# Shaping a nanobody interface for PqqD

The starting design is a 125-residue nanobody (VHH) with no reliably predicted position on its target, the pyrroloquinoline quinone biosynthesis peptide chaperone PqqD from Alphaproteobacteria. All structures and binding outcomes here are computed rather than measured.

Target sequence: MKDRILISEESVPKFSSHVKLEFNKQREQWVVLAPEKLMVPDETSVAILKFCDGKSTIRSIIDKLTAQYKAKREVISRDVTGLIQDLADKGFMVTVNEGQD

Starting design: QVQLQESGGGLVQAGGSLRLSCAASGRTFSSHSMGWYRQAPGKEREFVATIVRRGWLKYADSVKGRFTISRDNAKNTVYLQMNSLKPEDTAVYYCAAKQKGMMDVSDPGDKRRYWGQGTQVTVSS

The two are predicted to dock like this:
Amino acid sequence: MKDRILISEESVPKFSSHVKLEFNKQREQWVVLAPEKLMVPDETSVAILKFCDGKSTIRSIIDKLTAQYKAKREVISRDVTGLIQDLADKGFMVTVNEGQD
Amino acid sequence: QVQLQESGGGLVQAGGSLRLSCAASGRTFSSHSMGWYRQAPGKEREFVATIVRRGWLKYADSVKGRFTISRDNAKNTVYLQMNSLKPEDTAVYYCAAKQKGMMDVSDPGDKRRYWGQGTQVTVSS
Repeated sequence: MKDRILISEESVPKFSSHVKLEFNKQREQWVVLAPEKLMVPDETSVAILKFCDGKSTIRSIIDKLTAQYKAKREVISRDVTGLIQDLADKGFMVTVNEGQD
Repeated sequence: QVQLQESGGGLVQAGGSLRLSCAASGRTFSSHSMGWYRQAPGKEREFVATIVRRGWLKYADSVKGRFTISRDNAKNTVYLQMNSLKPEDTAVYYCAAKQKGMMDVSDPGDKRRYWGQGTQVTVSS
């Protein structure tokens, strides 16, 4: 809690070590795997998390999702930032330095 | 838990319209994304439309411009307005609910997705 990562449109999100998004064929759904946890994201969360690859800024993610959905950009921005901030607060998401590979 | 009941299906002529309704029981309706799926005979169940919140909408390409999904949180109801119906739209239509966000499935009472029993839509040419 002391060292909270603050998420902004300039942030470049990626999953923490040992956390991954994968498609589970037996369940026919996407899952997020972490140590001792299995989580199931809803469709909106899956769409967001697929772009959390350590290469895309949140701004870029929001722009891509706005092209795919009929929601206003401000709604998508709030949902993207909120999800990623929540995961960062829980230790499942981190950010990278901008421009680094 | 969430229970779903579809209504509004029936027989219509091509070019006609129907409005499907899906009533959800439970005070947690607003915490779920709602969607419609359909299954024609001999085919796999396919996605039709989903609505999460505040215009987070997605439609299958085959129904864009003809179908409109909406929800009324006060009535715990999701709707599918189907216009310009084609014989290819003939199917059993299912309402579905999924909990919004991330759901930890290690909990014993985990309910990831709920389905209604379906309502038949038949479009004659």

Each round makes replacements in the parent, the best design so far. Numbering is sequential along each chain, without an antibody scheme, and residues belong to the binder unless marked as the target's.

## The CDR2 and CDR3 loops

Round 1 tries D104E in CDR3, and predicted binding is probably indistinguishable from the parent's. Glutamate keeps the negative charge and adds reach, but neither design sits reliably enough to assign contacts. D104 stays.

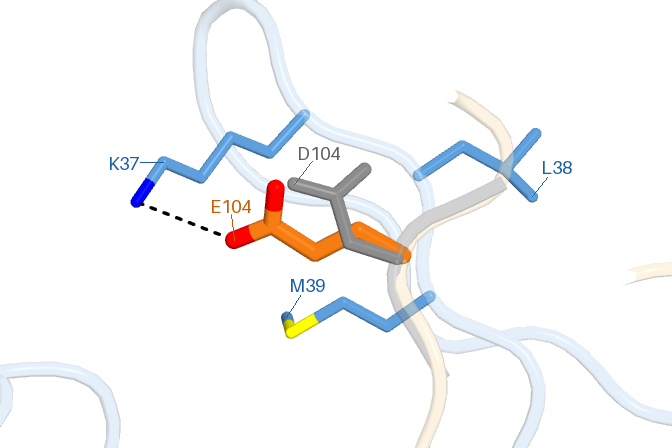
D104E, with the old side chain in gray, the new one in orange and target K37, L38 and M39 in blue. These views use one predicted model apiece and draw its polar contacts as dashes; the text goes by what most predictions agree on, which may be fewer bonds.

In round 2, R53K+R54K+G55K in CDR2 is predicted to be detrimental to binding. Lysine offers fewer hydrogen bonds than arginine and less backbone freedom than glycine, but without a dependable pose the cause remains open.

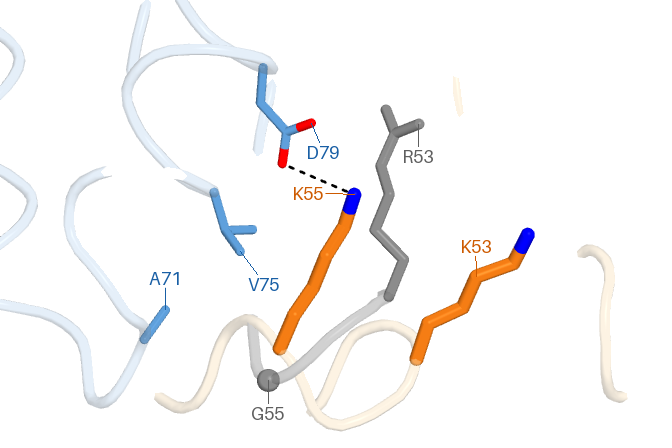
G55K and R53K, with target A71, V75 and D79.

Round 3 isolates R53K, which appears to compromise modelled binding. The pose remains uncertain, but since charge is conserved, arginine's length or branched tip may matter. The starting design is still the parent.

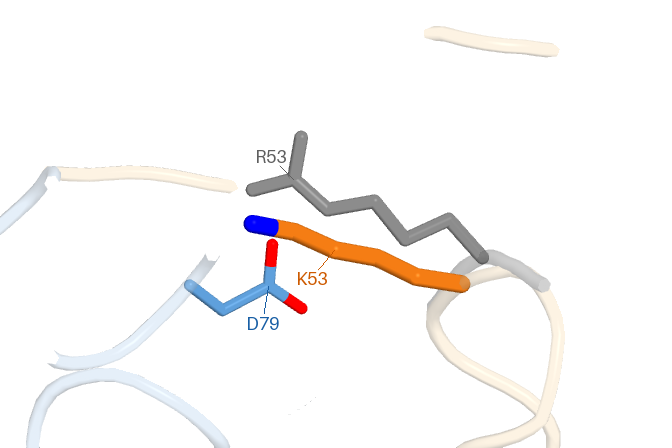
R53K, with target D79.

In round 4, the CDR2 variant L57Q keeps its predicted affinity. No trustworthy contacts explain why a polar amide can stand in for leucine, and L57 stays.

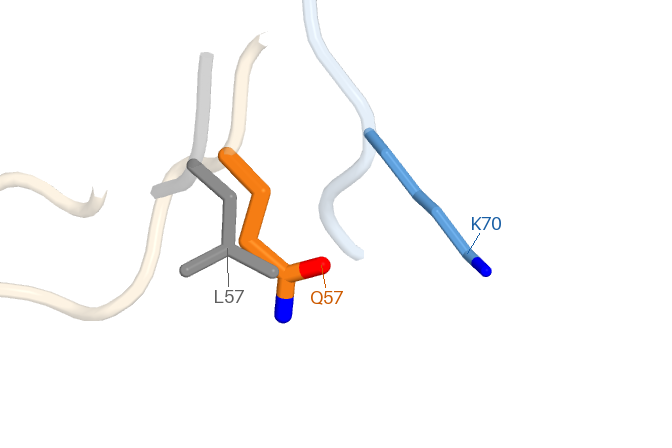
L57Q, with target K70.

With W56V+G101S+M103W in round 5, computed binding comes out weaker than the parent's. CDR2 loses an aromatic ring while CDR3 gains one and loses a glycine. The pose is unresolved and the effects cannot be separated; none is kept.

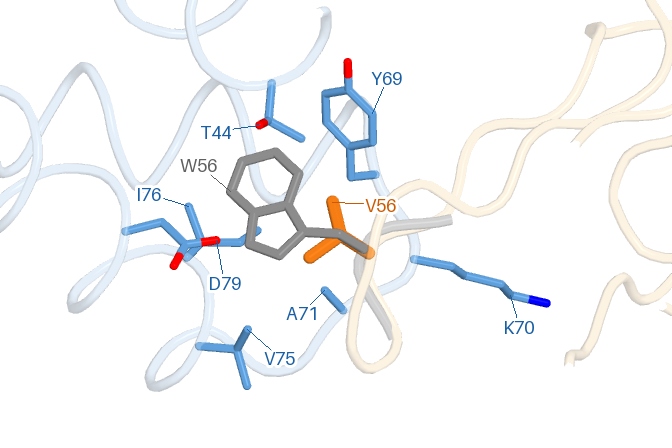
W56V, with target residues including T44, Y69, I76 and D79.

Round 6 tries V52L in CDR2, and the prediction is far tighter binding. A confident pose emerges, with L52 resting against target E43, T44 and Y69. Leucine is one carbon longer than valine and plausibly reaches the nonpolar parts of this helix and neighbouring loop more easily. This design becomes the parent.

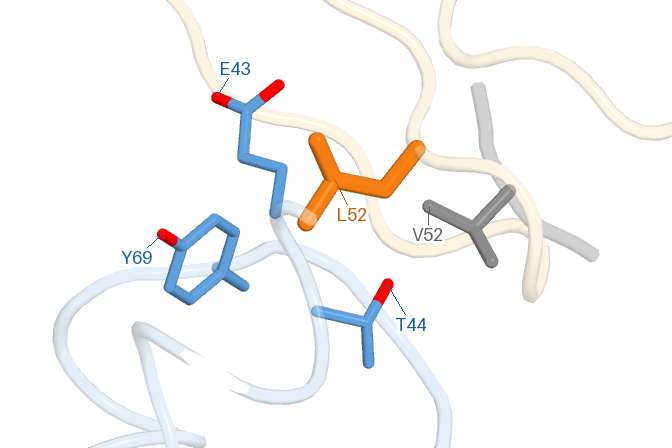
V52L, with target E43, T44 and Y69.

## CDR3 and the target's strands

In round 7, M103W is predicted to be neutral. M103 only grazes target M39, V40 and S45, whereas tryptophan packs against target M39 and L87. R53 also gains packing on target D42, but R54 approaches the like-charged target R78, which may offset the extra contact. M103 stays.

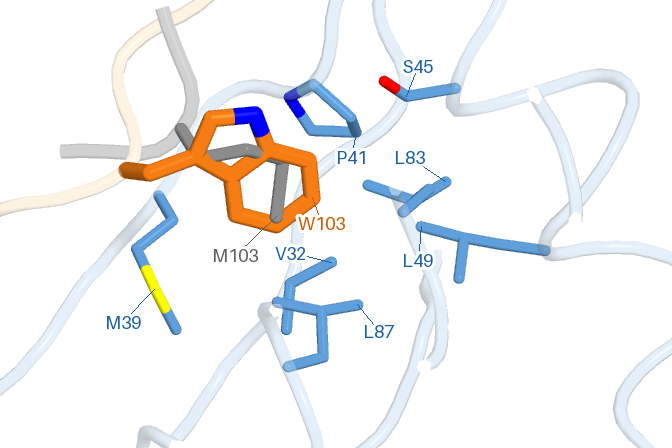
M103W, with target residues including M39, S45 and L87.

Round 8 brings G101K+V105I+K111T, which appears to boost modelled binding. V105 merely brushes the target strand at L38 to V40; I105 packs against target R27 and L38 and joins the latter through a backbone hydrogen bond. K111 has no steady partner, while the shorter T111 hydrogen-bonds to target Q29 and rests on target V40. Both new side chains are beta-branched and may suit this strand surface. K101, like the glycine, only skims target V40 and D42.

Elsewhere, R54 shifts its packing from target T44 to V75, the M102 backbone bonds to target D42, and R113 takes over K98's salt bridge with target E43. No single replacement can be credited, and all three enter the new parent.

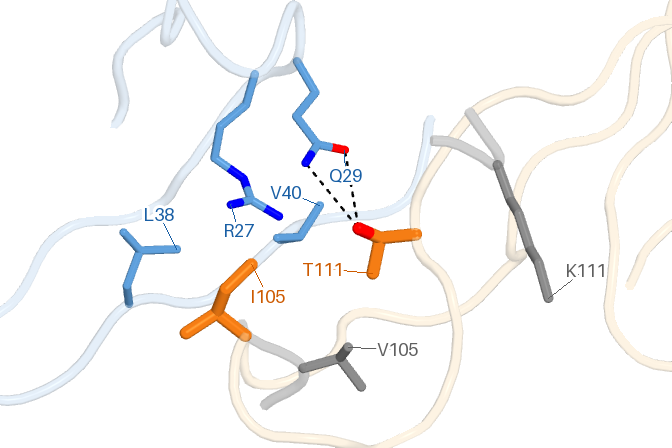
V105I and K111T, with target R27, Q29, L38 and V40.

In round 9, the D104V variant loses much of its predicted affinity. Valine trades a salt bridge with target K37 for packing on target M39. Three other contacts go: R54 against target V75, Q99's hydrogen bond to the target V40 backbone, and M102's backbone bond to target D42. The new packing apparently cannot repay these losses, and D104 stays.

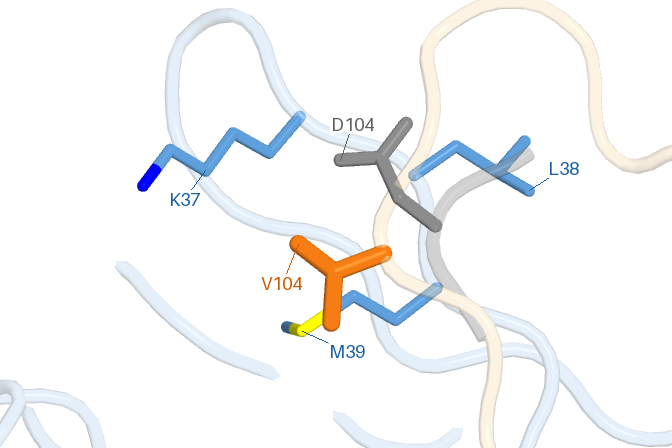
D104V, with target K37, L38 and M39.

With S106A in round 10, computed binding comes out far weaker. Neither residue steadily touches the target, so direct contacts do not explain it. T111 gains packing on target Q29, but the same three contacts disappear as with D104V. The serine hydroxyl may help shape CDR3, and it is retained.

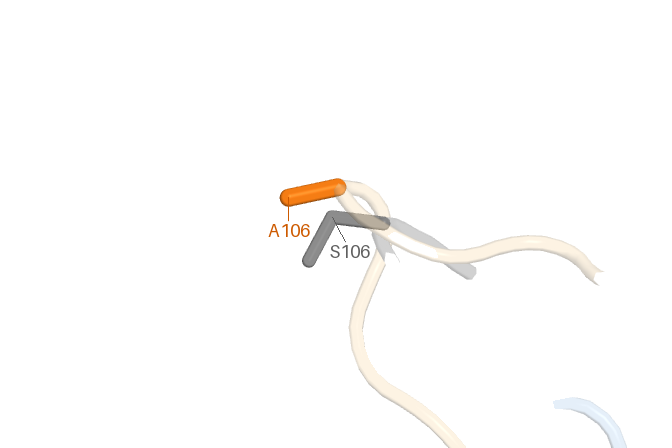
S106A, with no target residue near enough to be drawn.

## Across the CDR2 and CDR3 contact surfaces

Round 11 combines R54P+L57E+M102G, and binding is predicted to be far looser. Proline gives up R54's salt bridge with target D79 and scarcely reaches target V75. E57 keeps the backbone hydrogen bond to target K70 but loses the packing there. Glycine removes M102's hydrophobic contact with target M39, P41 and L87. Thinning both loops' contacts probably accounts for the loss, and the parent stands.

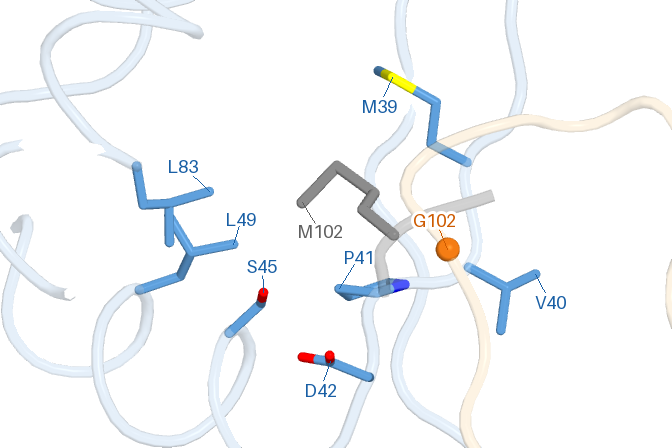
M102G, with target residues including M39, V40, P41 and D42.

In round 12, R54P+Q99L+D104V is predicted to be strongly detrimental. The salt bridges to target D79 and K37 both vanish, and leucine cannot make Q99's side-chain hydrogen bond to target V40. V104 gains a backbone bond to that residue, apparently too little compensation for the missing polar contacts. The set is dropped.

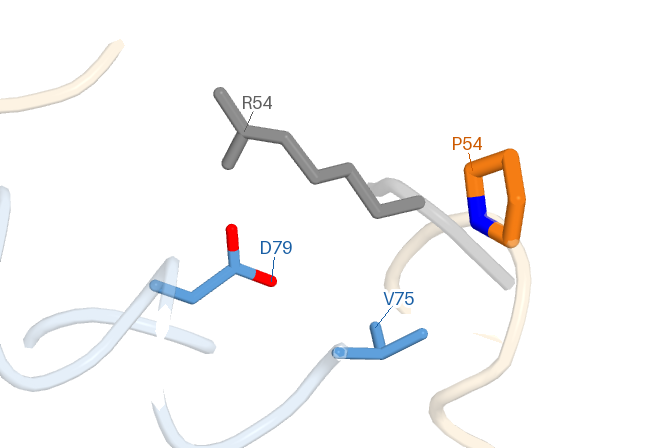
R54P, with target V75 and D79.

Round 13 tests L57I+M102G+D104V, which appears neutral in the model. I57 keeps only the backbone bond to target K70, and the methionine packing, the salt bridge to target K37 and the bonds from Q99 and M103 to target V40 are lost. However, G102 and V104 now pair backbone to backbone with target D42 and V40, respectively. Glycine's flexibility may permit this alternative arrangement, which could explain why D104V is tolerated here despite its cost alone. The parent is unchanged.

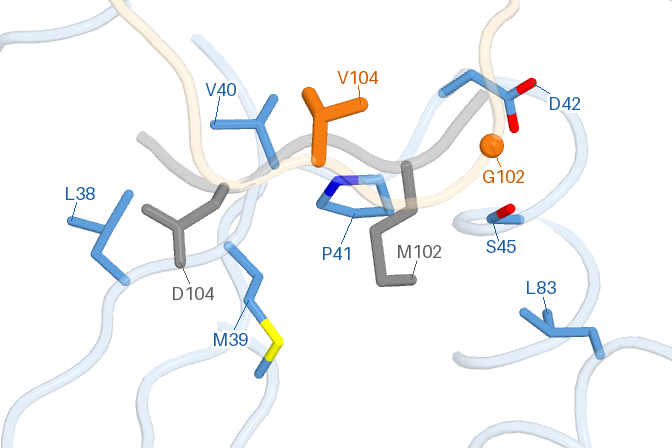
M102G and D104V, with target residues including M39, V40 and D42.

In round 14, the L57A+M102G+D104A variant suffers a large loss of predicted affinity. A57 holds the backbone bond to target K70, but the pose shifts, leaving G102 and A104 with only glancing contacts around target V40. The previous round's compensating bonds are absent, so glycine alone does not seem to secure them. None of these replacements is kept.

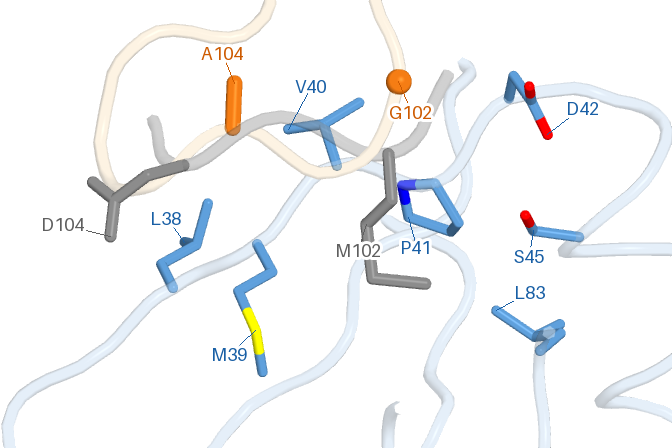
M102G and D104A, with target residues including L38, V40 and D42.

## Around target D42 and its neighbouring helix

With K100A in round 15, computed binding comes out weaker. Both residues make only faint contact with target D42, yet R54, Q99 and M102 lose the same contacts as with S106A. The effect is probably indirect, through the conformation of CDR3, and K100 stays.

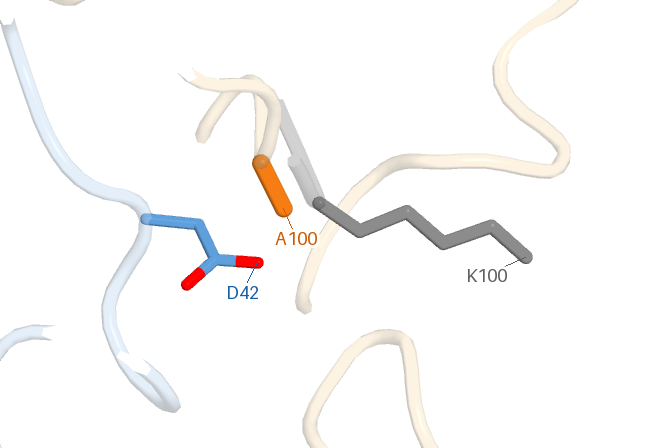
K100A, with target D42.

Round 16 tries K101E, and the prediction is far looser binding. Neither side chain makes much contact, but the reversal puts negative charge near the acidic target D42. Repulsion may explain why Q99 loses its bond to target V40 and, farther away, L57 its packing on target K70. K101 stays.

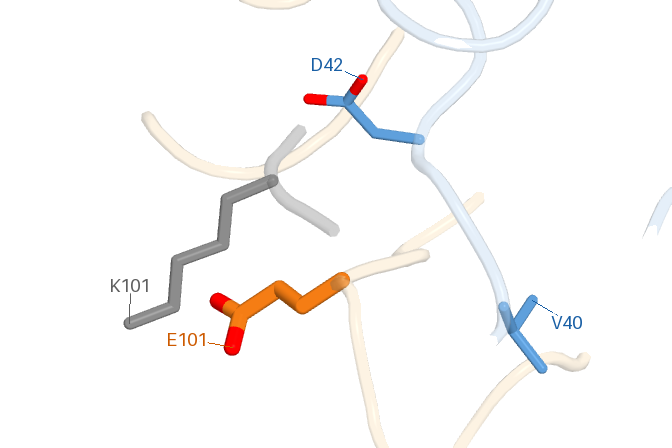
K101E, with target V40 and D42.

In round 17, L52N+M102Q+I105Y is predicted to be highly detrimental. N52 hydrogen-bonds to target T44 but loses leucine's packing on target E43. In a shifted pose, Q102 bonds to target D42, S45 and D79, while Y105 leaves target R27 and L38 for a patch including target D86, L87 and F92. These new contacts apparently cannot replace the old ones, including M103's backbone pairing with target V40 and D104's salt bridge. The parent stands.

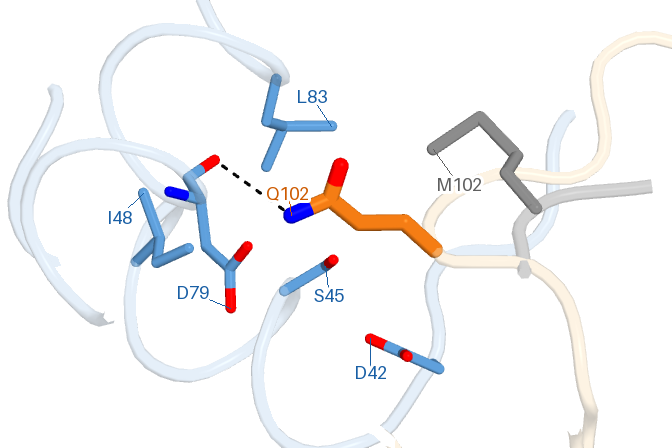
M102Q, with the old binder laid onto the new pose beside target D42, S45, I48, D79 and L83.

Round 18 makes K58W+K98R+M102R, which appears to compromise modelled binding severely. W58 in CDR2 rests on target Y69, as the lysine does. R98 loses the packing on target E43, and R102 leaves the hydrophobic patch of target M39, P41 and L87, plausibly because burying a charge is costly. Q99, M103 and D104 also lose their bonds to the target strand. The set is discarded.

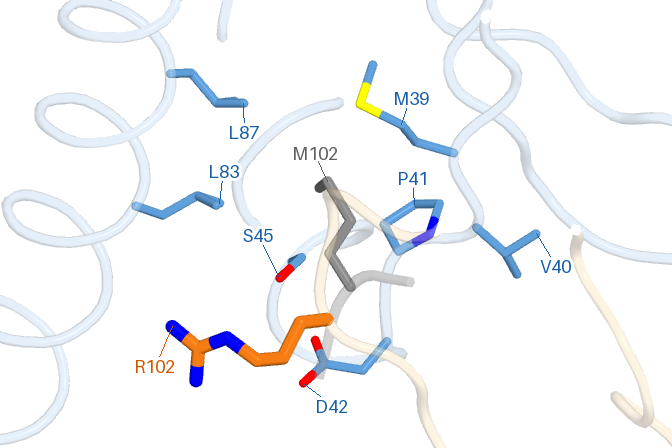
M102R, with target residues including M39, P41 and L87.

## The whole interface

The best design carries V52L+G101K+V105I+K111T. It has a confidently modelled interface and is predicted to bind far better than the start.

Final design: QVQLQESGGGLVQAGGSLRLSCAASGRTFSSHSMGWYRQAPGKEREFVATILRRGWLKYADSVKGRFTISRDNAKNTVYLQMNSLKPEDTAVYYCAAKQKKMMDISDPGDTRRYWGQGTQVTVSS

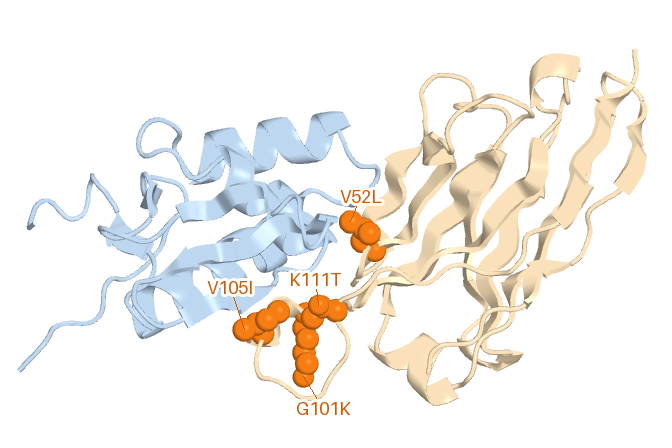
The final complex, with the target in pale blue, the binder in pale orange and side chains that differ from the start as orange spheres.

In CDR2, the predictions favor leucine at 52 against target E43 and T44, the one improvement traced to a single replacement. Beside it, R53 and R54 form salt bridges with target D42 and D79. The large aromatic W56 lies among target T44, I48, L65, Y69 and I76, and the L57 backbone pairs with target K70.

In CDR3, they favor backbone pairing with target V40 and L38 through M103 and I105, supported by hydrophobic side chains at 102 and 105. Polar Q99 and T111 supply hydrogen bonds, acidic D104 meets target K37, and basic R113 meets target E43. Several of these preferences rest only on contacts or combined replacements.

The predictions argue against lysine at 53, glutamate at 101 and alanine at 100 or 106, even though the last three positions hardly meet the target. They also disfavor the combinations containing proline at 54 or a polar or charged side chain at 102. Giving up the acid at 104 is tolerated only in a variant where both 102 and 104 form new backbone pairings with the target.